The surface that the binder covered was a mostly helical face of a DUF1127 family protein from Rhodobacterales, with aromatic side chains lying among polar and charged ones. The binder was a nanobody, and its residues are numbered here sequentially along the chain, not by an antibody scheme. All structures were predicted, and every outcome was computed from their interfaces rather than measured.

The target sequence was: MIFANILPAHPLQGLRARIQQAKANNAEFHAKKAIYDRTFNQLSAMSNRDLADIGIRSSDIESIAAQAVEMH

The starting nanobody was: EVQVVESGGGLVQPGGSLRLSCAASGFTFSFSSANVGWYRQAPGNQHERVAIINDQGTTYYPDSVKGRFTISRDNAKNTGYLQMNSLKSEDTAVYYCATRLFTPYGFGKSYWGQGTQVTVSS

Here is the predicted structure of the unmutated complex.
Amino acid sequence: MIFANILPAHPLQGLRARIQQAKANNAEFHAKKAIYDRTFNQLSAMSNRDLADIGIRSSDIESIAAQAVEMH
Amino acid sequence: EVQVVESGGGLVQPGGSLRLSCAASGFTFSFSSANVGWYRQAPGNQHERVAIINDQGTTYYPDSVKGRFTISRDNAKNTGYLQMNSLKSEDTAVYYCATRLFTPYGFGKSYWGQGTQVTVSS
């Protein structure tokens, strides 16, 4: 779709809007992944004892990182 | 349908070695974007993390296995591995592989295998 060459003369605004939406969606995905990765890696670097000290089970690292994406 | 299957468990003597495999299939997205984790559960205990490898290849271990266990991955084969050396009786547990898949439509989908038994005993 991004490289459709058959568009009529003036609906390029619609195509540009679709391309901009796709770029925005991709940017949002990568921003969320960056937040997830930072949280995931920080928790993964902690010992199981340190995680327990802050109330996190070491089996829950992934779900906690996913929640961090949702909170911001 | 995404499936994760562990293999390689068994009975070994203290000081012995085992290599566990975690074969993943059915992904619509690349396995290389997944995190891979190994967890274990002994009777009467909660699951605990044993090893994690992220999508960049960085590894994390708790102190109880650091230096003895090595997690790795082969993305071409959609497979994760756990090399366990210098095994001790306290390593006796069911070992589970979990993969975490990122999608544009959701975070936090984890896929767990059914587990493979590791028993370290004389």

At the start, the binder's CDR3 loop laid Phe102 against target Phe29, Lys33 and Tyr36, Phe107 against target Lys32 and Val69, and Arg100 against target Tyr36 and Glu62. Binder Asn35 and Ile52 met target Phe40, while binder Asn54 and Tyr60 hydrogen-bonded to target Asn41. From the framework, Arg49 bonded to the target's backbone. Each trial made substitutions in the working design, meaning the best binder so far, and was compared with it.

Trial 1 changed aspartate 55 to phenylalanine and tyrosine 60 to asparagine, both in CDR2, and predicted affinity decreased. Asp55 had formed a salt bridge with target Lys33, though close to the like charge of target Asp37, and Tyr60 had covered target Asn41, Ser44 and Ala45. The variant could not be placed reliably, and either loss may have mattered.

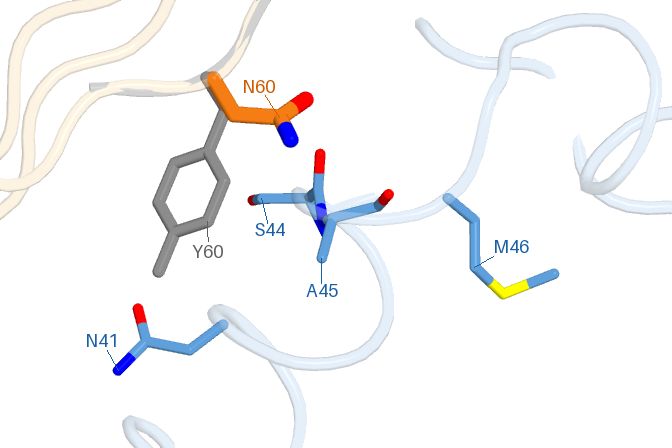
Tyrosine 60 to asparagine, overlaid on the earlier pose, with the old side chain gray, the new one orange, and target Asn41, Ser44, Ala45 and Met46 blue. Dashes in these pictures mark polar contacts in a single prediction; the discussion ignores those that don't recur across predictions.

Trial 2, isoleucine 52 to leucine in CDR2 with threonine 103 to asparagine in CDR3, ranked worse. Ile52 had rested on target Phe40, whereas Thr103 only grazed target Phe29. Leucine's different branching may have fitted the ring less well, but no dependable pose emerged to show it.

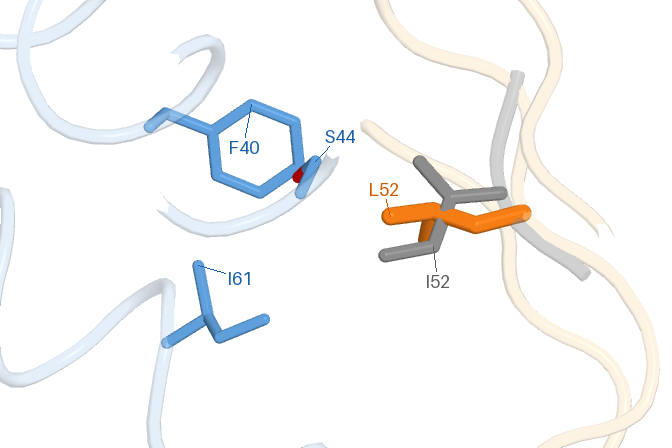
Isoleucine 52 to leucine, beside target Phe40, Ser44 and Ile61.

In trial 3, phenylalanine 107 to tyrosine left predicted affinity about the same. The ring kept its contacts with target Lys32 and Val69, reached target Ala66, and now hydrogen-bonded to the lysine. Elsewhere, target Glu62 traded a hydrogen bond with binder Tyr39 for a salt bridge with binder Arg100. Gains and losses perhaps cancelled, and Phe107 stayed.

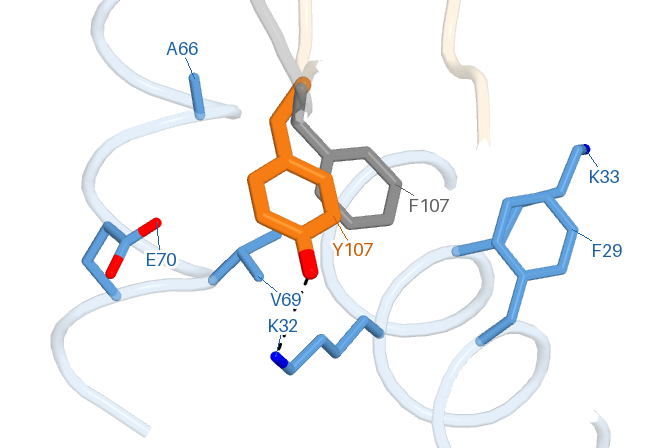
Phenylalanine 107 to tyrosine, among target Lys32, Ala66 and Val69.

Trial 4 changed leucine 101 to proline in CDR3, and predicted affinity increased greatly. Neither side chain had a lasting contact with the target. However, binder Arg100 gained a salt bridge and Ser110 a hydrogen bond to target Glu62, which lost its bond to binder Tyr39, and framework Gln46 settled against target Arg57. Proline restricts the backbone, so it may have held the loop in a favorable shape. This became the working design.

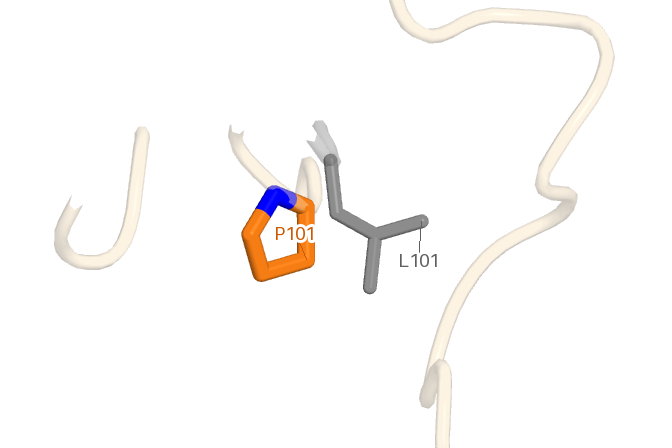
Leucine 101 to proline, with no target residue near enough to draw.

Trial 5 paired alanine 34 to tyrosine in CDR1 with tyrosine 60 to histidine, and ranked far worse. Ala34 had made no consistent contact, while Tyr60 in the working design lay on target Ser44 and Ala45. The variant had no reliable pose, and this trial alone could not separate the substitutions.

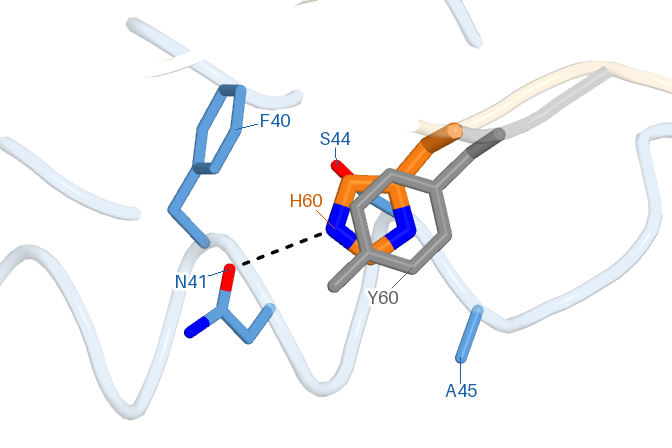
Tyrosine 60 to histidine, near target Phe40, Asn41, Ser44 and Ala45.

With tyrosine 60 to histidine alone, in trial 6, predicted affinity decreased sharply. Histidine still touched target Ser44 and Ala45 and even added a hydrogen bond to the serine's backbone, so the contacts did not explain the drop. Possibly the larger tyrosine ring covered these small residues better.

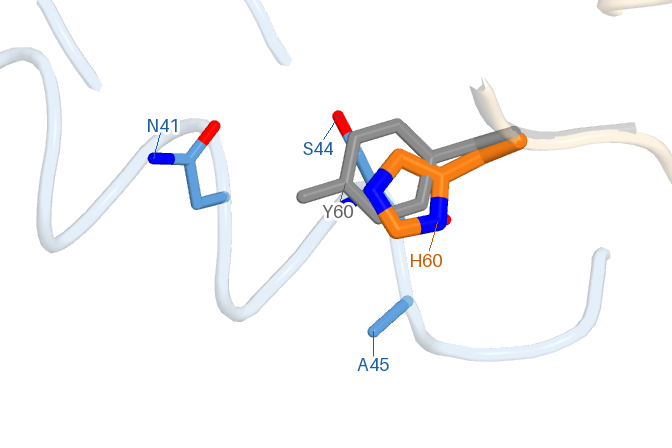
Tyrosine 60 to histidine, against target Asn41, Ser44 and Ala45.

Trial 7 took tyrosine 105 to arginine in CDR3 and ranked worse. The tyrosine had only brushed target Asn25, and the arginine found no stable partner. Binder Arg100 lost its salt bridge to target Glu62, and binder Gln46 left target Arg57, suggesting that a peripheral substitution could shift the wider interface.

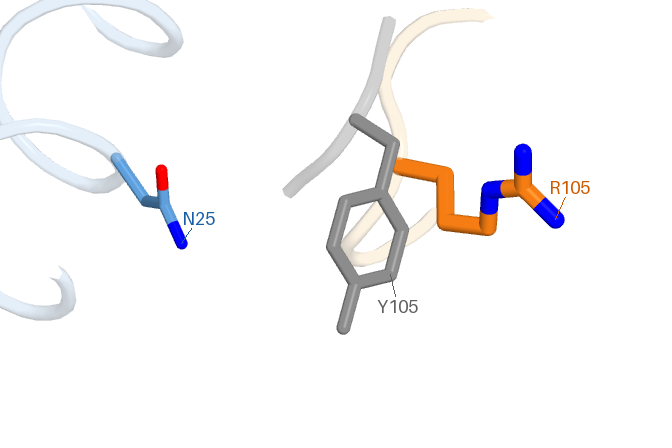
Tyrosine 105 to arginine, near target Asn25.

Alanine 34 to tyrosine and threonine 58 to arginine, in trial 8, brought a large decrease in predicted affinity. Neither the CDR1 nor the CDR2 position engaged the target steadily, before or after, but the salt bridge from binder Arg100 to target Glu62 disappeared. The added bulk may have acted indirectly, by disturbing the binder's loops.

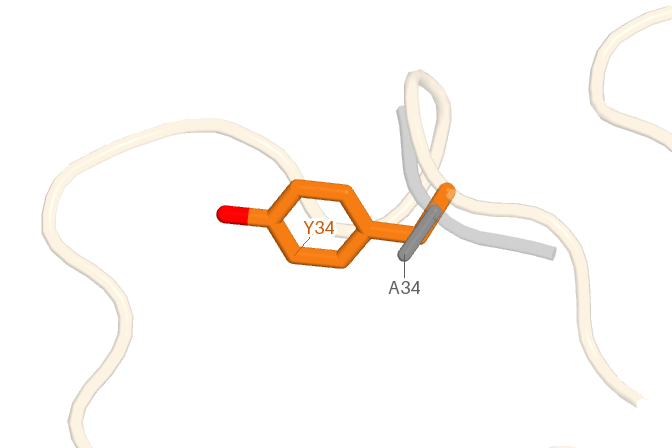
Alanine 34 to tyrosine, with no target residue within drawing range.

Trial 9 combined tyrosine 60 to glutamate with phenylalanine 102 to isoleucine, and the design ranked far worse. Two aromatic contacts were removed together, one on target Ser44 and Ala45, the other on target Phe29, Lys33 and Tyr36. No trustworthy pose remained, plausibly because neither replacement offered a broad, flat face.

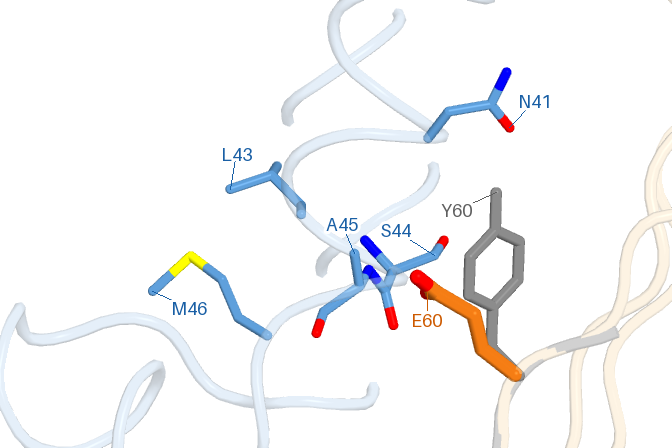
Tyrosine 60 to glutamate, overlaid on the earlier pose beside target Asn41, Ser44 and Ala45.

In trial 10, serine 30 to aspartate in CDR1 came with tyrosine 60 to histidine, and predicted affinity decreased. Position 30 had no regular partner in either form. His60 stayed on target Ser44 and Ala45, while binder Phe107 lost target Lys32. The setback was milder than with histidine alone, for reasons the contacts left unclear.

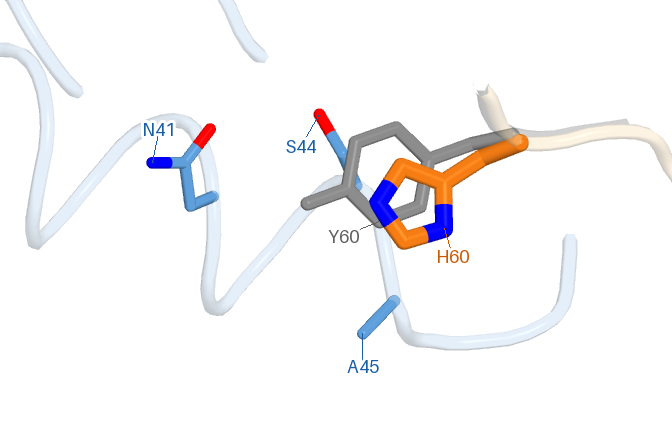
Tyrosine 60 to histidine, alongside target Asn41, Ser44 and Ala45.

Trial 11, asparagine 35 to tyrosine in CDR1 with arginine 100 to valine in CDR3, ranked far worse. Asn35 had sat against target Phe40, and Arg100 had stretched along target Glu62 and Ala66, pairing with the glutamate's charge. Valine has neither that reach nor that charge, and tyrosine may have crowded the site, although the variant's placement was too uncertain to tell.

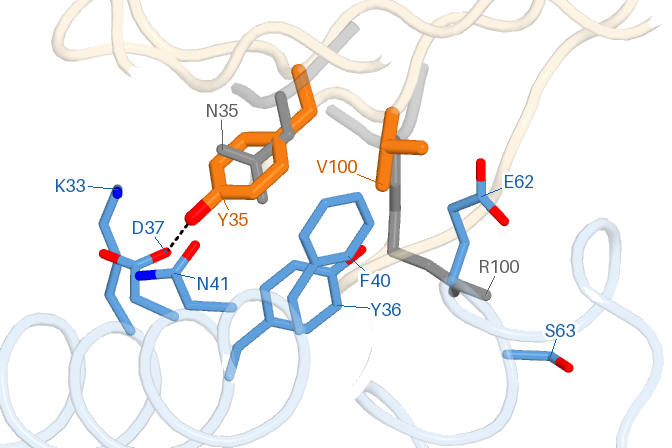
Asparagine 35 to tyrosine and arginine 100 to valine, among target Tyr36, Phe40 and Glu62.

Trial 12 changed serine 33 to leucine and phenylalanine 107 to methionine, and predicted affinity increased. In CDR1, Ser33 had scarcely reached target Lys33, whereas leucine lay against both that lysine and target Phe29. Met107 kept target Tyr36 and Val69 and exchanged target Lys32 for Ala66, while binder Arg100 lost its packing against target Glu62. A better nonpolar fit at either position could explain the gain, and both substitutions were carried forward.

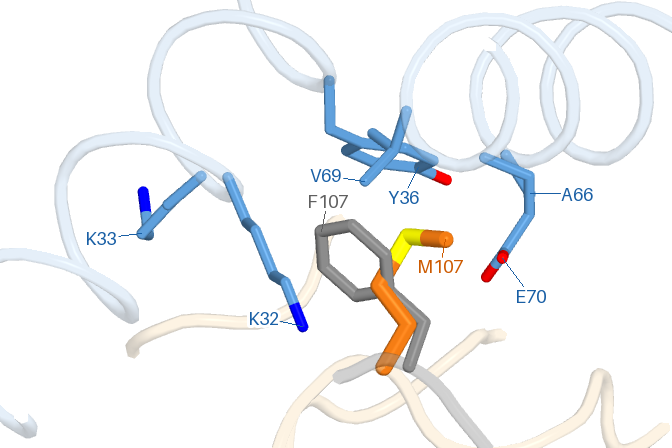
Phenylalanine 107 to methionine, among target Lys32, Tyr36, Ala66 and Val69.

Isoleucine 52 to valine, in trial 13, ranked about level with the working design. The shorter side chain held on to target Phe40 but let go of target Ser44, against which binder Arg49 now rested. That may have compensated for the missing carbon, but the substitution was not kept.

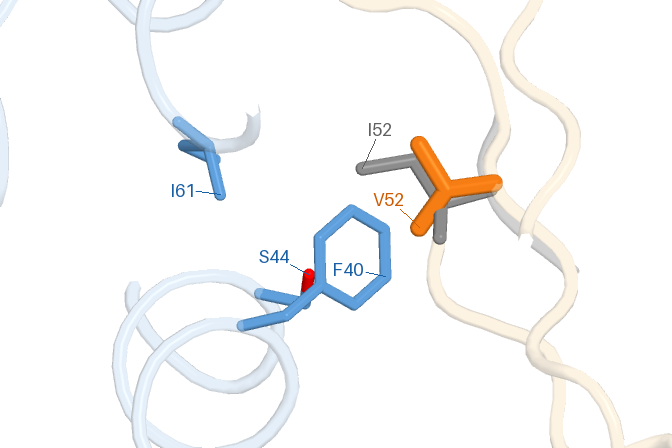
Isoleucine 52 to valine, next to target Phe40, Ser44 and Ile61.

Trial 14 joined threonine 58 to arginine with tyrosine 60 to histidine, and ranked worse. Position 58 again made no lasting contact, and His60 again bonded to the backbone of target Ser44. Meanwhile binder Ile52 slipped off that serine and binder Met107 off target Ala66, so the new bond apparently did not repay what was lost.

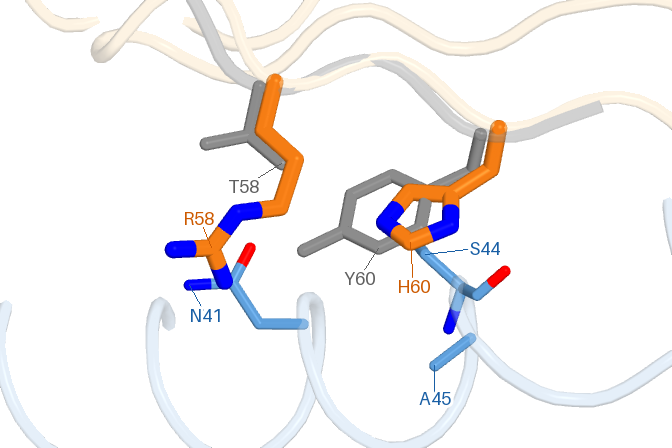
Tyrosine 60 to histidine and threonine 58 to arginine, with target Asn41, Ser44 and Ala45.

Trial 15 changed phenylalanine 29 to tyrosine in CDR1 and isoleucine 52 to histidine, and ranked better. Binder position 29 gave up its contact with the target's own Phe29. His52 kept target Phe40, reached target Ile61 and hydrogen-bonded to target Ser44, and binder Tyr60 regained its bond to target Asn41. A polar ring seemed suited to this partly nonpolar, partly polar patch, though neither substitution was tested alone. Both entered the working design.

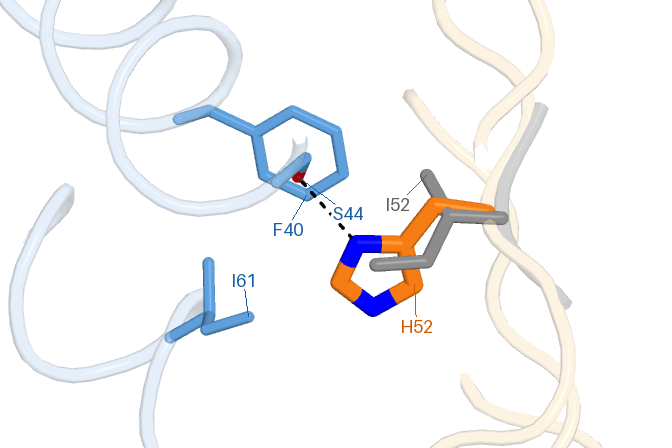
Isoleucine 52 to histidine, beside target Phe40, Ser44 and Ile61.

In trial 16, asparagine 35 to phenylalanine with threonine 103 to isoleucine decreased predicted affinity steeply. Phe35 still met target Phe40 but also pressed on target Glu62, and position 103 lost its faint touch on target Phe29. A bulky nonpolar ring beside the charged glutamate may have been costly, though the isoleucine could have contributed.

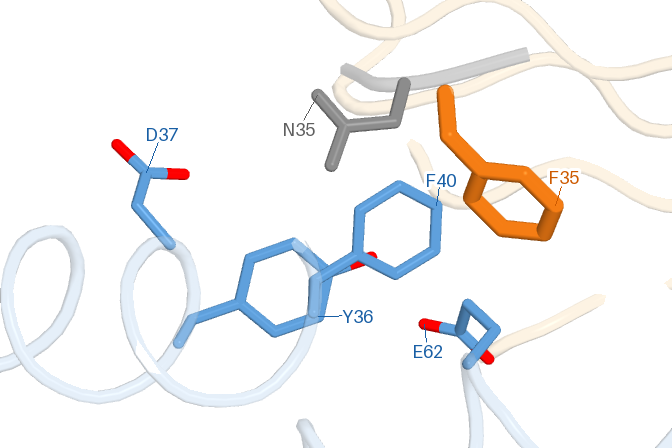
Asparagine 35 to phenylalanine, among target Tyr36, Asp37, Phe40 and Glu62.

Trial 17 brought asparagine 35 to histidine and phenylalanine 102 to isoleucine, and ranked far worse. It enlarged the small residue on target Phe40 and removed the ring lying on target Phe29, Lys33 and Tyr36. No convincing pose was found, and either substitution could have been responsible.

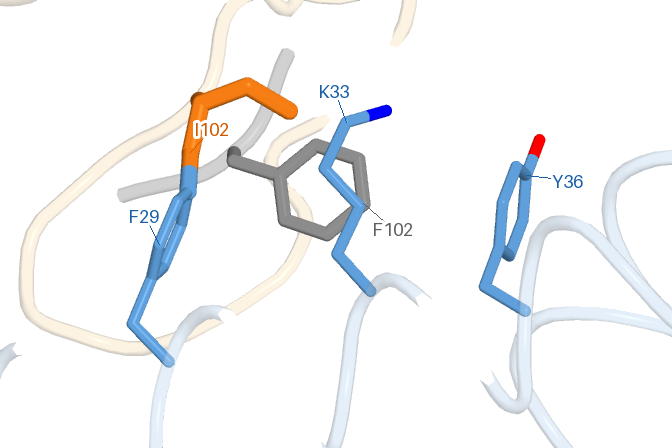
Phenylalanine 102 to isoleucine, near target Phe29, Lys33 and Tyr36.

After serine 110 to asparagine in CDR3, in trial 18, predicted affinity was essentially unchanged. Serine had by then only skimmed target Glu62, whereas asparagine lay against it and formed a hydrogen bond. Binder Arg49 lost target Ile61, perhaps offsetting this, and the working design kept its serine.

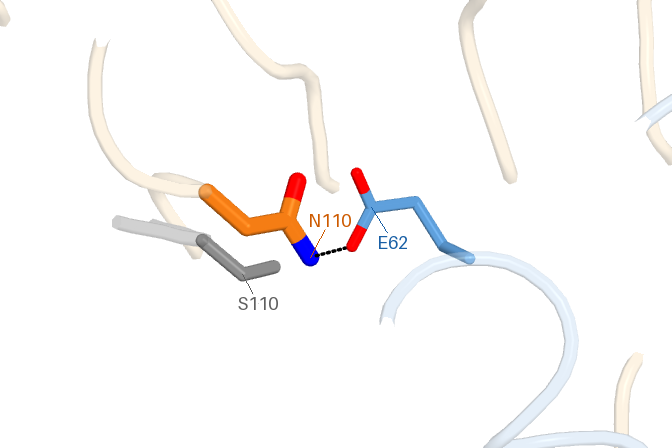
Serine 110 to asparagine, next to target Glu62.

Trial 19 changed phenylalanine 102 to tryptophan, and the design ranked far worse. Tryptophan retained target Phe29, Lys33 and Tyr36 and added target Lys32, so lost contacts were not the explanation. The larger ring may have fitted awkwardly where phenylalanine sat comfortably.

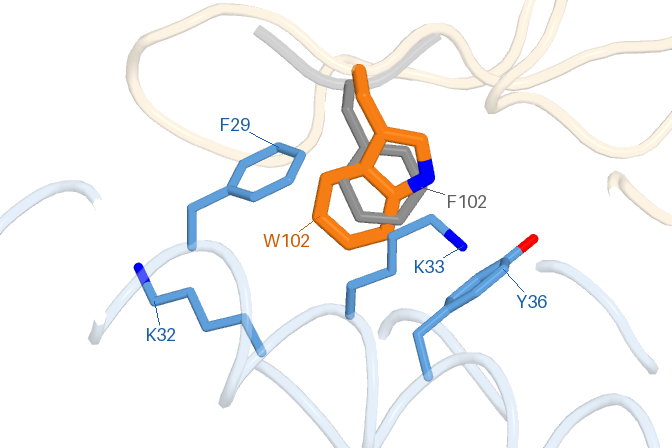
Phenylalanine 102 to tryptophan, among target Phe29, Lys32, Lys33 and Tyr36.

The best design overall came from trial 15. It carried Tyr29, Leu33, His52, Pro101 and Met107, ranked far better than the start, and had a confidently predicted interface.

Its sequence was: EVQVVESGGGLVQPGGSLRLSCAASGFTYSFSLANVGWYRQAPGNQHERVAHINDQGTTYYPDSVKGRFTISRDNAKNTGYLQMNSLKSEDTAVYYCATRPFTPYGMGKSYWGQGTQVTVSS

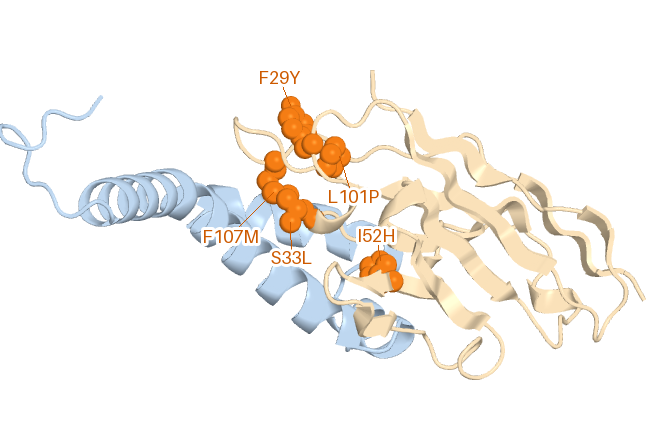
The whole final complex, with the target pale blue, the binder pale orange, and side chains that differ from the start as orange spheres.

What the predictions favored on this target was nonpolar cover of closely matched size: binder Phe102 and Leu33 over target Phe29 and Lys33, and binder Met107 across target Tyr36, Ala66 and Val69. Around target Phe40 and Ser44, they favored a small Asn35, a hydrogen-bonding ring at binder position 52, and tyrosine at 60, although the evidence for positions 33 and 35, His52 and Met107 came from paired substitutions. Binder Arg100 supplied a positive charge for target Glu62, and framework Arg49, never varied, held the target's backbone. The clearest single gain came from Pro101, which probably shaped CDR3.

The predictions argued against replacing binder Tyr60 or Phe102 and against arginine at 105. Designs with rings at 34 or 35, or arginine at 58, also ranked worse, always alongside another substitution. An extra hydrogen bond or contact was not in itself enough to increase predicted affinity.